User: The target is a YdhG-like domain-containing protein from Alphaproteobacteria: MSDVQAYLDALPSVTRDSIDALRSIVKAAGPDLHESIKWNAPSFALDCEDRITLGVERKGGVRAVLHRGSKRVEDHFTFDDPDGLAKWPSPDRGVLIFADASAVNANRQSLKILFTRWLEATH

The starting nanobody is: QVQLQESGGGLVQAGGSLRLSCAASGRNVFGYSIGWFRQAPGKEREFVATIIAFSDTTYYTDSVKGRFTISRDNAKNTVYLQMNSLKPDDTAVYYCAATDDYGDVTTKPSEYDYWGQGTQVTVSS

This is the structural model for those sequences.
Amino acid sequence: MSDVQAYLDALPSVTRDSIDALRSIVKAAGPDLHESIKWNAPSFALDCEDRITLGVERKGGVRAVLHRGSKRVEDHFTFDDPDGLAKWPSPDRGVLIFADASAVNANRQSLKILFTRWLEATH
Amino acid sequence: QVQLQESGGGLVQAGGSLRLSCAASGRNVFGYSIGWFRQAPGKEREFVATIIAFSDTTYYTDSVKGRFTISRDNAKNTVYLQMNSLKPDDTAVYYCAATDDYGDVTTKPSEYDYWGQGTQVTVSS
């Protein structure tokens, strides 16, 4: 059993469905991503640097975090989120929160586009 | 669940400096927003500074801007509060706290779920 499967098996079924919906979209956006458990949740790395990390919000819902990994990067990075799918506390950290799998799936195509663009911008 | 332990408190003369450490175990600090709070005798716990999960973005209460710096060392799993130009009004028990709920940047103690035991900072005149 993989660490990702063990993580999923430990979740309540509603939460698992929501995380699986997000995982499905991330995998579709980046088929070359390496998935592992980091920061107590599924995290997706491009070229050994994590770019999208999922999670469960303690106050309800599930999340995807767009980030450029734990190593410090100093540059003039910018990224456009024209549909406002995420909150952006910094130019290179986007936080998407969804109440459940239905909310994730209602945004499936827009999320696939956003994640694809994110992975391309952070390649 | 993350466990937090503060250290580095003590007695210091006004104008002096002190560095507090918040050592984490059980989980990696990068995935948490880590805040420093303080409580002076007879007062409520108040926000000092925070460093945001998955980023280097920091926020400070106005009274410490330019004097205090929060930082994170992911390799040591530790968050620091560098406190310069200390004033007697900075005297308090300092607590580090963590949250992995990223809905909004928060300065409220009620939004932090994991807390250390506190370390005393005393600034003499």

How does it sit?

Model: All three CDRs engage. With each chain numbered sequentially, binder F30 in CDR1 rests on target W39, G69 and S70, while F54 in CDR2 nestles among target W39, T53, V65, H67 and R93. In CDR3, Y102 lies against target R63, V65 and V95, and acidic side chains pair with target R58, K59 and K87. Every structure and binding outcome here comes from prediction, with nothing measured experimentally.

User: What does D104T do to the binder?

Model: It outperforms the start in silico and becomes the parent, the design that further changes build on. This CDR3 position gives up a salt bridge to target K87 and only grazes target K59. However, binder D56 and D100 gain salt bridges to target R72 and R58, so shedding one charge may let others pair better.

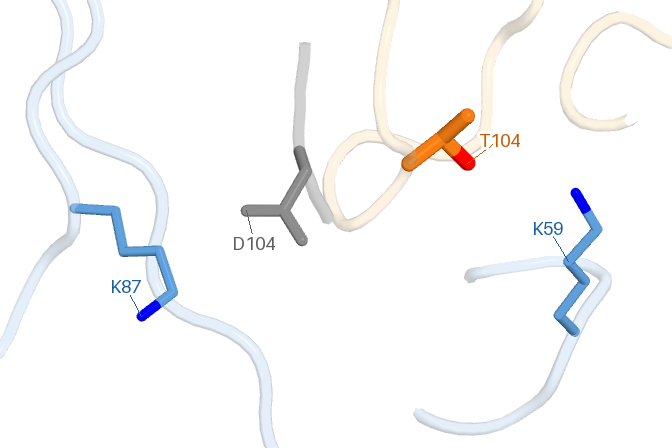
D104T near target K59 and K87, with the old side chain gray, the new one orange and target residues blue. Throughout, dashed lines are the polar contacts of just the one model drawn; the text counts only contacts that most of the models share.

User: And G31N/T57S?

Model: This design underperforms badly in silico, with no reliable pose. In the parent, G31 in CDR1 brushes target W39, and T57 in CDR2 hydrogen-bonds to target S90. Asparagine might crowd the space glycine leaves, but the two changes cannot be separated here.

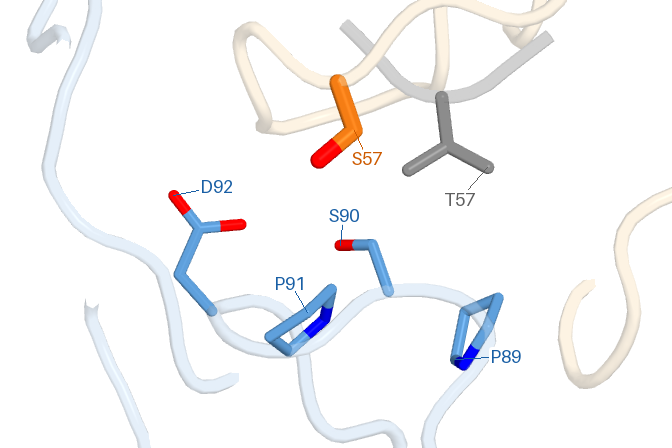
T57S beside target P89, S90, P91 and D92.

User: How about N28Y/E111I?

Model: It underperforms the parent in silico. In CDR1, tyrosine lies against target W39 just as asparagine does. In CDR3, isoleucine cannot keep glutamate's salt bridge to target K59, and binder D101 loses its contacts with target E57 and R58. The design seems to surrender polar contacts without gaining a new partner.

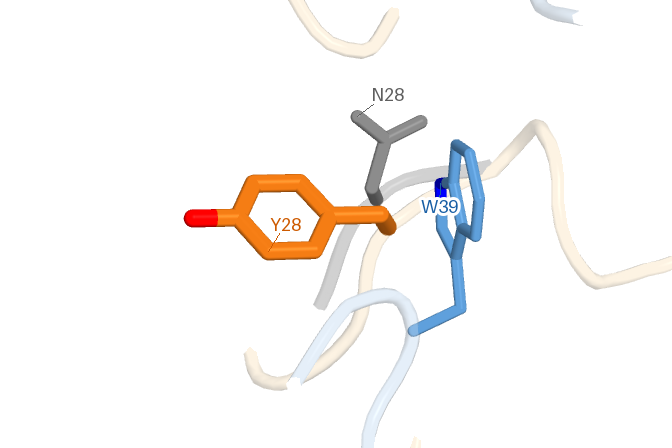
N28Y next to target W39.

User: What happens with Y102F?

Model: In silico, it underperforms. Without the hydroxyl, the ring still meets target R63 and V65, but contact with target V95 and a backbone hydrogen bond to target E57 disappear. Binder D100 also loses its salt bridge to target R58, suggesting that the loop settles less favorably.

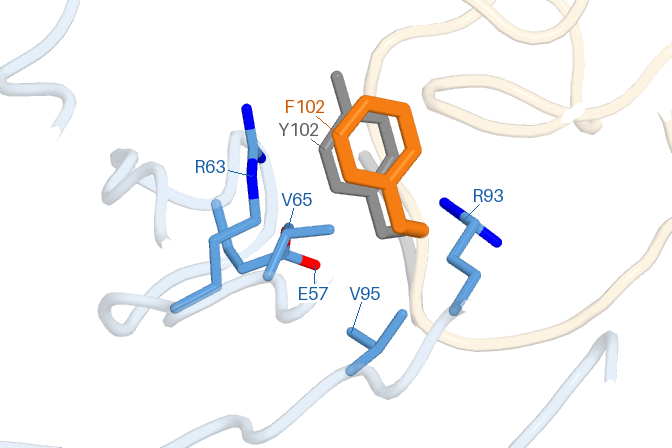
Y102F among target E57, R63, V65, R93 and V95.

User: And T57S/Y102L?

Model: It outperforms the parent by a wide margin in silico and replaces it. L102 sits against target R63 and V95, and its backbone hydrogen-bonds to target R93 instead of E57. Binder S57 loses threonine's hydrogen bond to target S90, but binder S55 now bonds to both S90 and D92. Binder V105 reaches target P89, and D101 is no longer close to the like-charged target E57. A smaller, branched side chain at 102 may let the loops seat better, though this pair alone cannot assign credit. T57S is evidently tolerable here, which casts suspicion on G31N earlier.

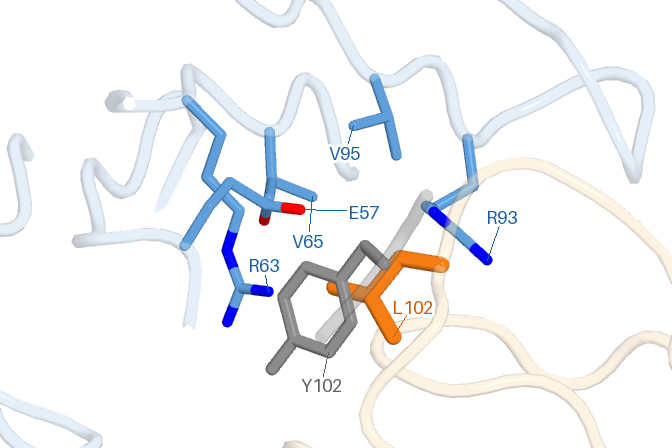
Y102L among target E57, R63, V65, R93 and V95.

User: What about S33W/T104I?

Model: This pair underperforms heavily in silico. W33 in CDR1 only skims target R93, where serine has no steady contact, and I104 loses threonine's light touch on target P89. Binder S55 drops its bond to target D92, and binder D101 again approaches target E57. The added bulk may disturb the loops without finding a pocket.

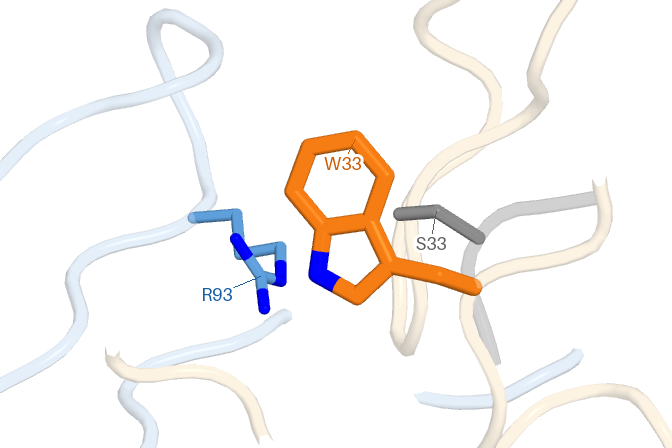
S33W near target R93.

User: How does D56P/D113E fare?

Model: It outperforms in silico, becoming the new parent. In CDR2, D56 rests only on target R72, whereas proline spreads across R72, V73 and E74 and may stiffen the loop. In CDR3, the longer E113 keeps the salt bridge to target R58 and also lies against it. Either change could be responsible.

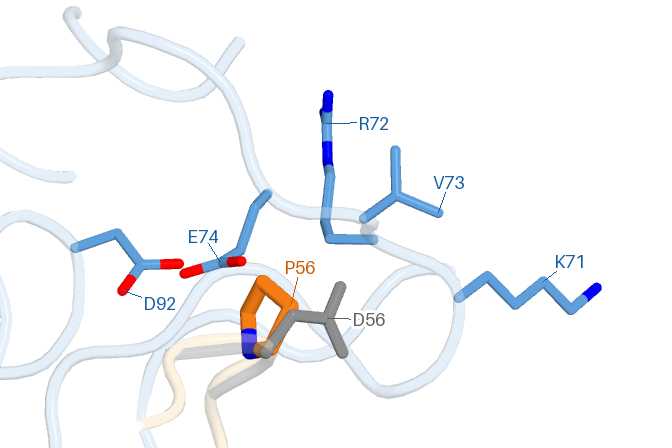
D56P beside target K71, R72, V73, E74 and D92.

User: And G31Y/S55L?

Model: The design severely underperforms in silico and has no dependable pose. Leucine cannot make the side-chain hydrogen bonds that binder S55 forms with target S90 and D92, and tyrosine puts a large ring where binder G31 just brushes target W39. Either could be disruptive.

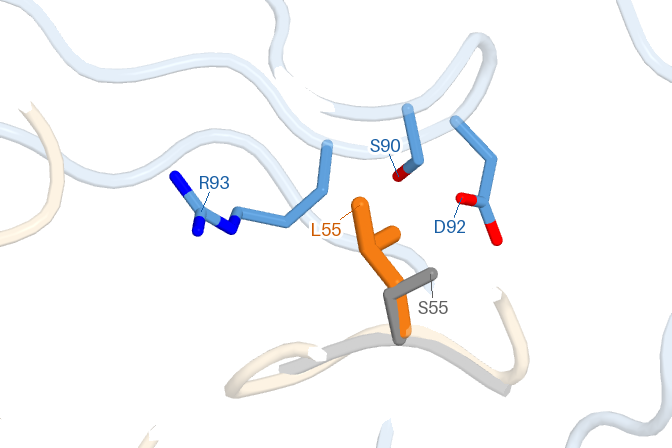
S55L near target S90, D92 and R93, with the variant laid onto the parent's pose.

User: What does A53W/S55T do?

Model: It underperforms by a long way in silico, again without a trustworthy pose. In the parent, the backbone of A53 in CDR2 hydrogen-bonds to target R93, a close approach that may leave no room for tryptophan. Threonine keeps the hydroxyl at 55 but adds a methyl, and its own effect is unresolved.

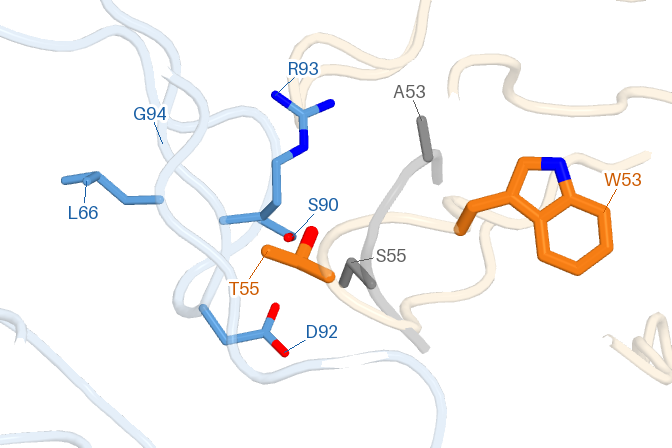
A53W/S55T near target L66, S90, D92, R93 and G94, with the variant laid onto the parent's pose.

User: And F30V?

Model: On its own, it makes the design underperform drastically in silico, leaving no convincing pose. The binder's phenylalanine spans target W39, G69 and S70. Valine is hydrophobic too, but probably lacks the reach and flat face to cover that surface.

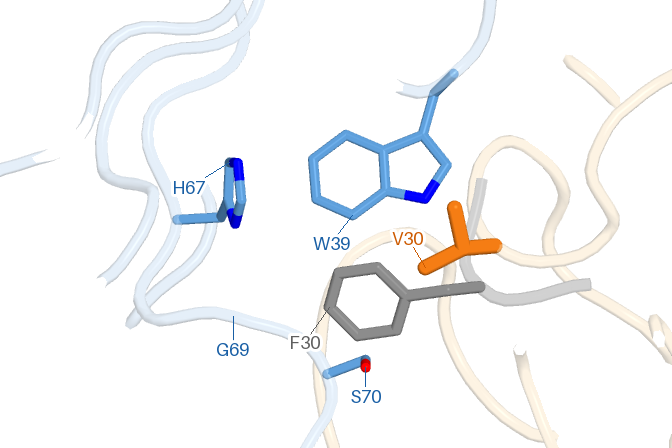
F30V beside target W39, H67, G69 and S70.

User: How about R27Y/S33P?

Model: It underperforms in silico. In CDR1, R27 hydrogen-bonds to target N40, while tyrosine lies against target R58 instead, and P33 loses serine's faint contact with target R93. New backbone bonds form, but binder A53 and S55 lose their bonds to target R93 and S90. The rearrangement appears to cost more than it returns.

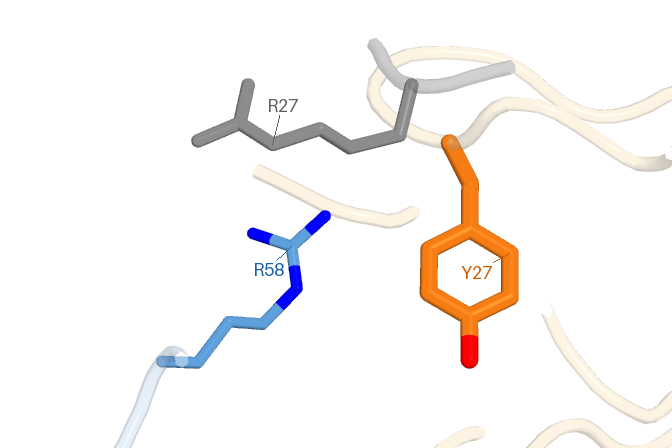
R27Y near target R58, with the parent laid onto the new pose.

User: What of P56D/S57N?

Model: In silico it underperforms sharply, and the pose shifts. Binder D56 trades proline's broad contact for a salt bridge to target R72, and N57 bonds to the backbone of target P89, where serine makes only light contacts nearby. Binder S55 loses its bonds to target S90 and D92, and binder N28 leaves target W39. The new polar contacts apparently do not compensate.

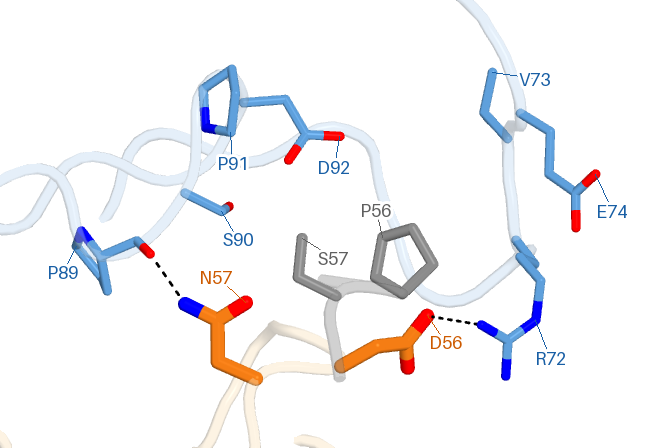
P56D/S57N among target R72, V73, E74, P89, S90, P91 and D92.

User: And L102Y?

Model: Restoring tyrosine underperforms greatly in silico. The ring meets target R63 and V65, but leucine's contact with target V95 and backbone bond to target R93 are gone. CDR2 suffers too, as S55 releases target D92 and P56 leaves target V73 and E74. This change isolates leucine's value and suggests that it drives much of the gain from T57S/Y102L.

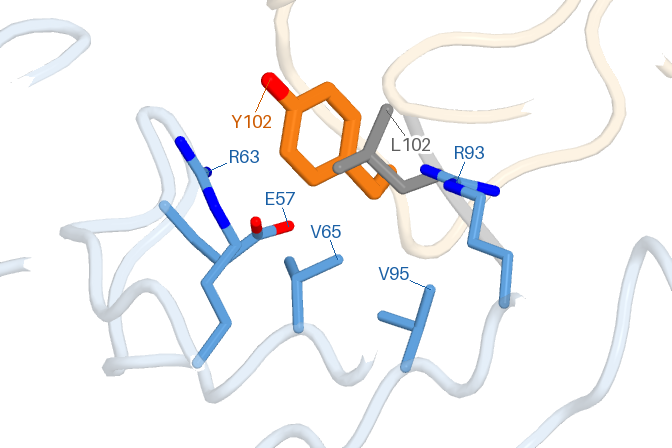
L102Y among target E57, R63, V65, R93 and V95.

User: What about L102Y/G103Y?

Model: This design also underperforms by far in silico, and no pose is credible. Besides losing leucine, it replaces binder G103, which lightly touches target K87, P89 and V95. A second ring may crowd that spot or restrict the backbone, although L102Y is already costly alone.

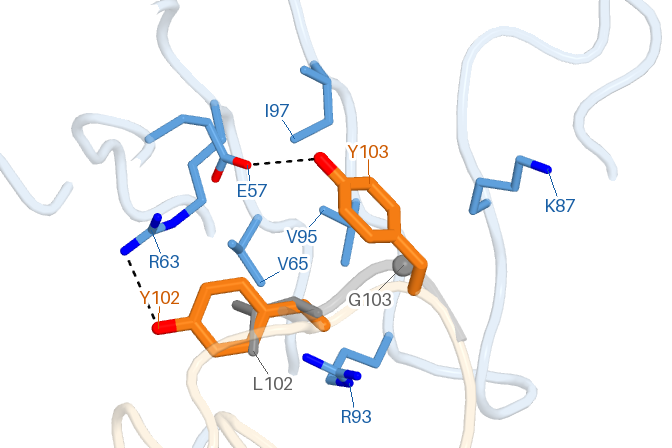
L102Y/G103Y near target E57, R63, V65, K87, R93, V95 and I97.

User: And F30Q/L102F?

Model: It strongly underperforms in silico, with no pose to rely on. Polar glutamine replaces the binder ring on target W39, and a ring replaces the leucine against target R63 and V95. Both go against earlier trends, but their shares of the loss are unknown.

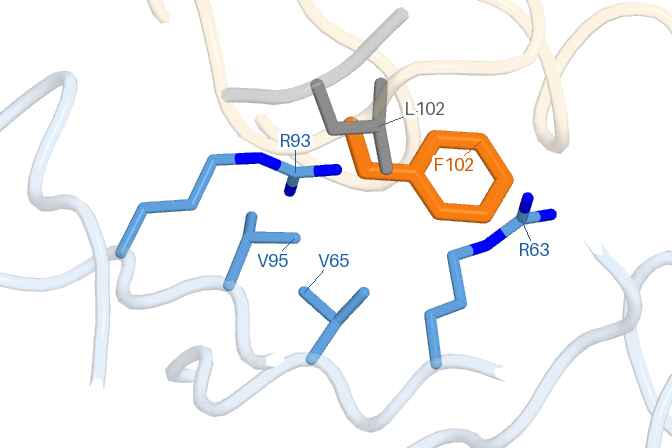
L102F near target R63, V65, R93 and V95.

User: How does F54W/S57D do?

Model: The pair underperforms substantially in silico. Tryptophan touches the same target residues as phenylalanine. Binder D57 gains a salt bridge to target R72 but sits near the like-charged target D92, and binder S55 loses its bonds to target S90 and D92. Charge repulsion, the larger ring or both may displace CDR2.

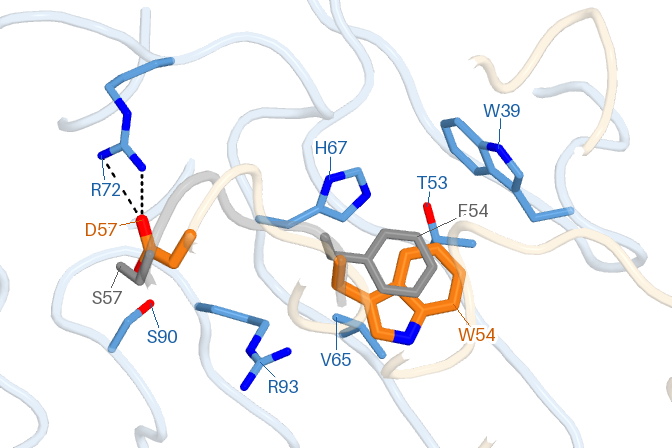
F54W/S57D among target W39, T53, V65, H67, R72, S90 and R93.

User: Which design comes out best overall?

Model: The one carrying D56P/T57S/Y102L/D104T/D113E, which far outperforms the start in silico and has a confidently predicted interface.

Its sequence is: QVQLQESGGGLVQAGGSLRLSCAASGRNVFGYSIGWFRQAPGKEREFVATIIAFSPSTYYTDSVKGRFTISRDNAKNTVYLQMNSLKPDDTAVYYCAATDDLGTVTTKPSEYEYWGQGTQVTVSS

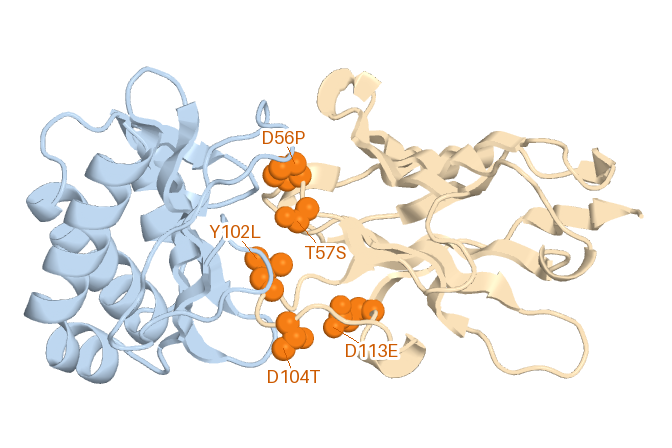
The final complex, with the target pale blue, the binder pale orange and side chains that differ from the start as orange spheres.

User: So what does this target want from a binder?

Model: The predictions favor an aromatic ring at binder position 30, over target W39, G69 and S70, and leucine rather than a ring at 102, against target R63 and V95. Single changes support both. The best design also keeps F54 among target W39, T53, V65, H67 and R93, with the backbones of binder A53 and L102 bonding to R93.

Changes made in pairs give less certain support for serine at binder position 55, bonding to target S90 and D92, proline at 56 along target R72 to E74, and a small, uncharged residue at 57. Acidic side chains at binder 100 and 113 suit target R58, binder R27 bonds to target N40, and neutral threonine is favored over aspartate at binder 104.

The predictions argue against shrinking binder F30 and, more tentatively, against adding bulk at binder 31, 33, 53 or 103 or placing an acid near target D92. A new salt bridge does not ensure better predicted binding, especially when binder S55 loses its hydrogen bonds along the way.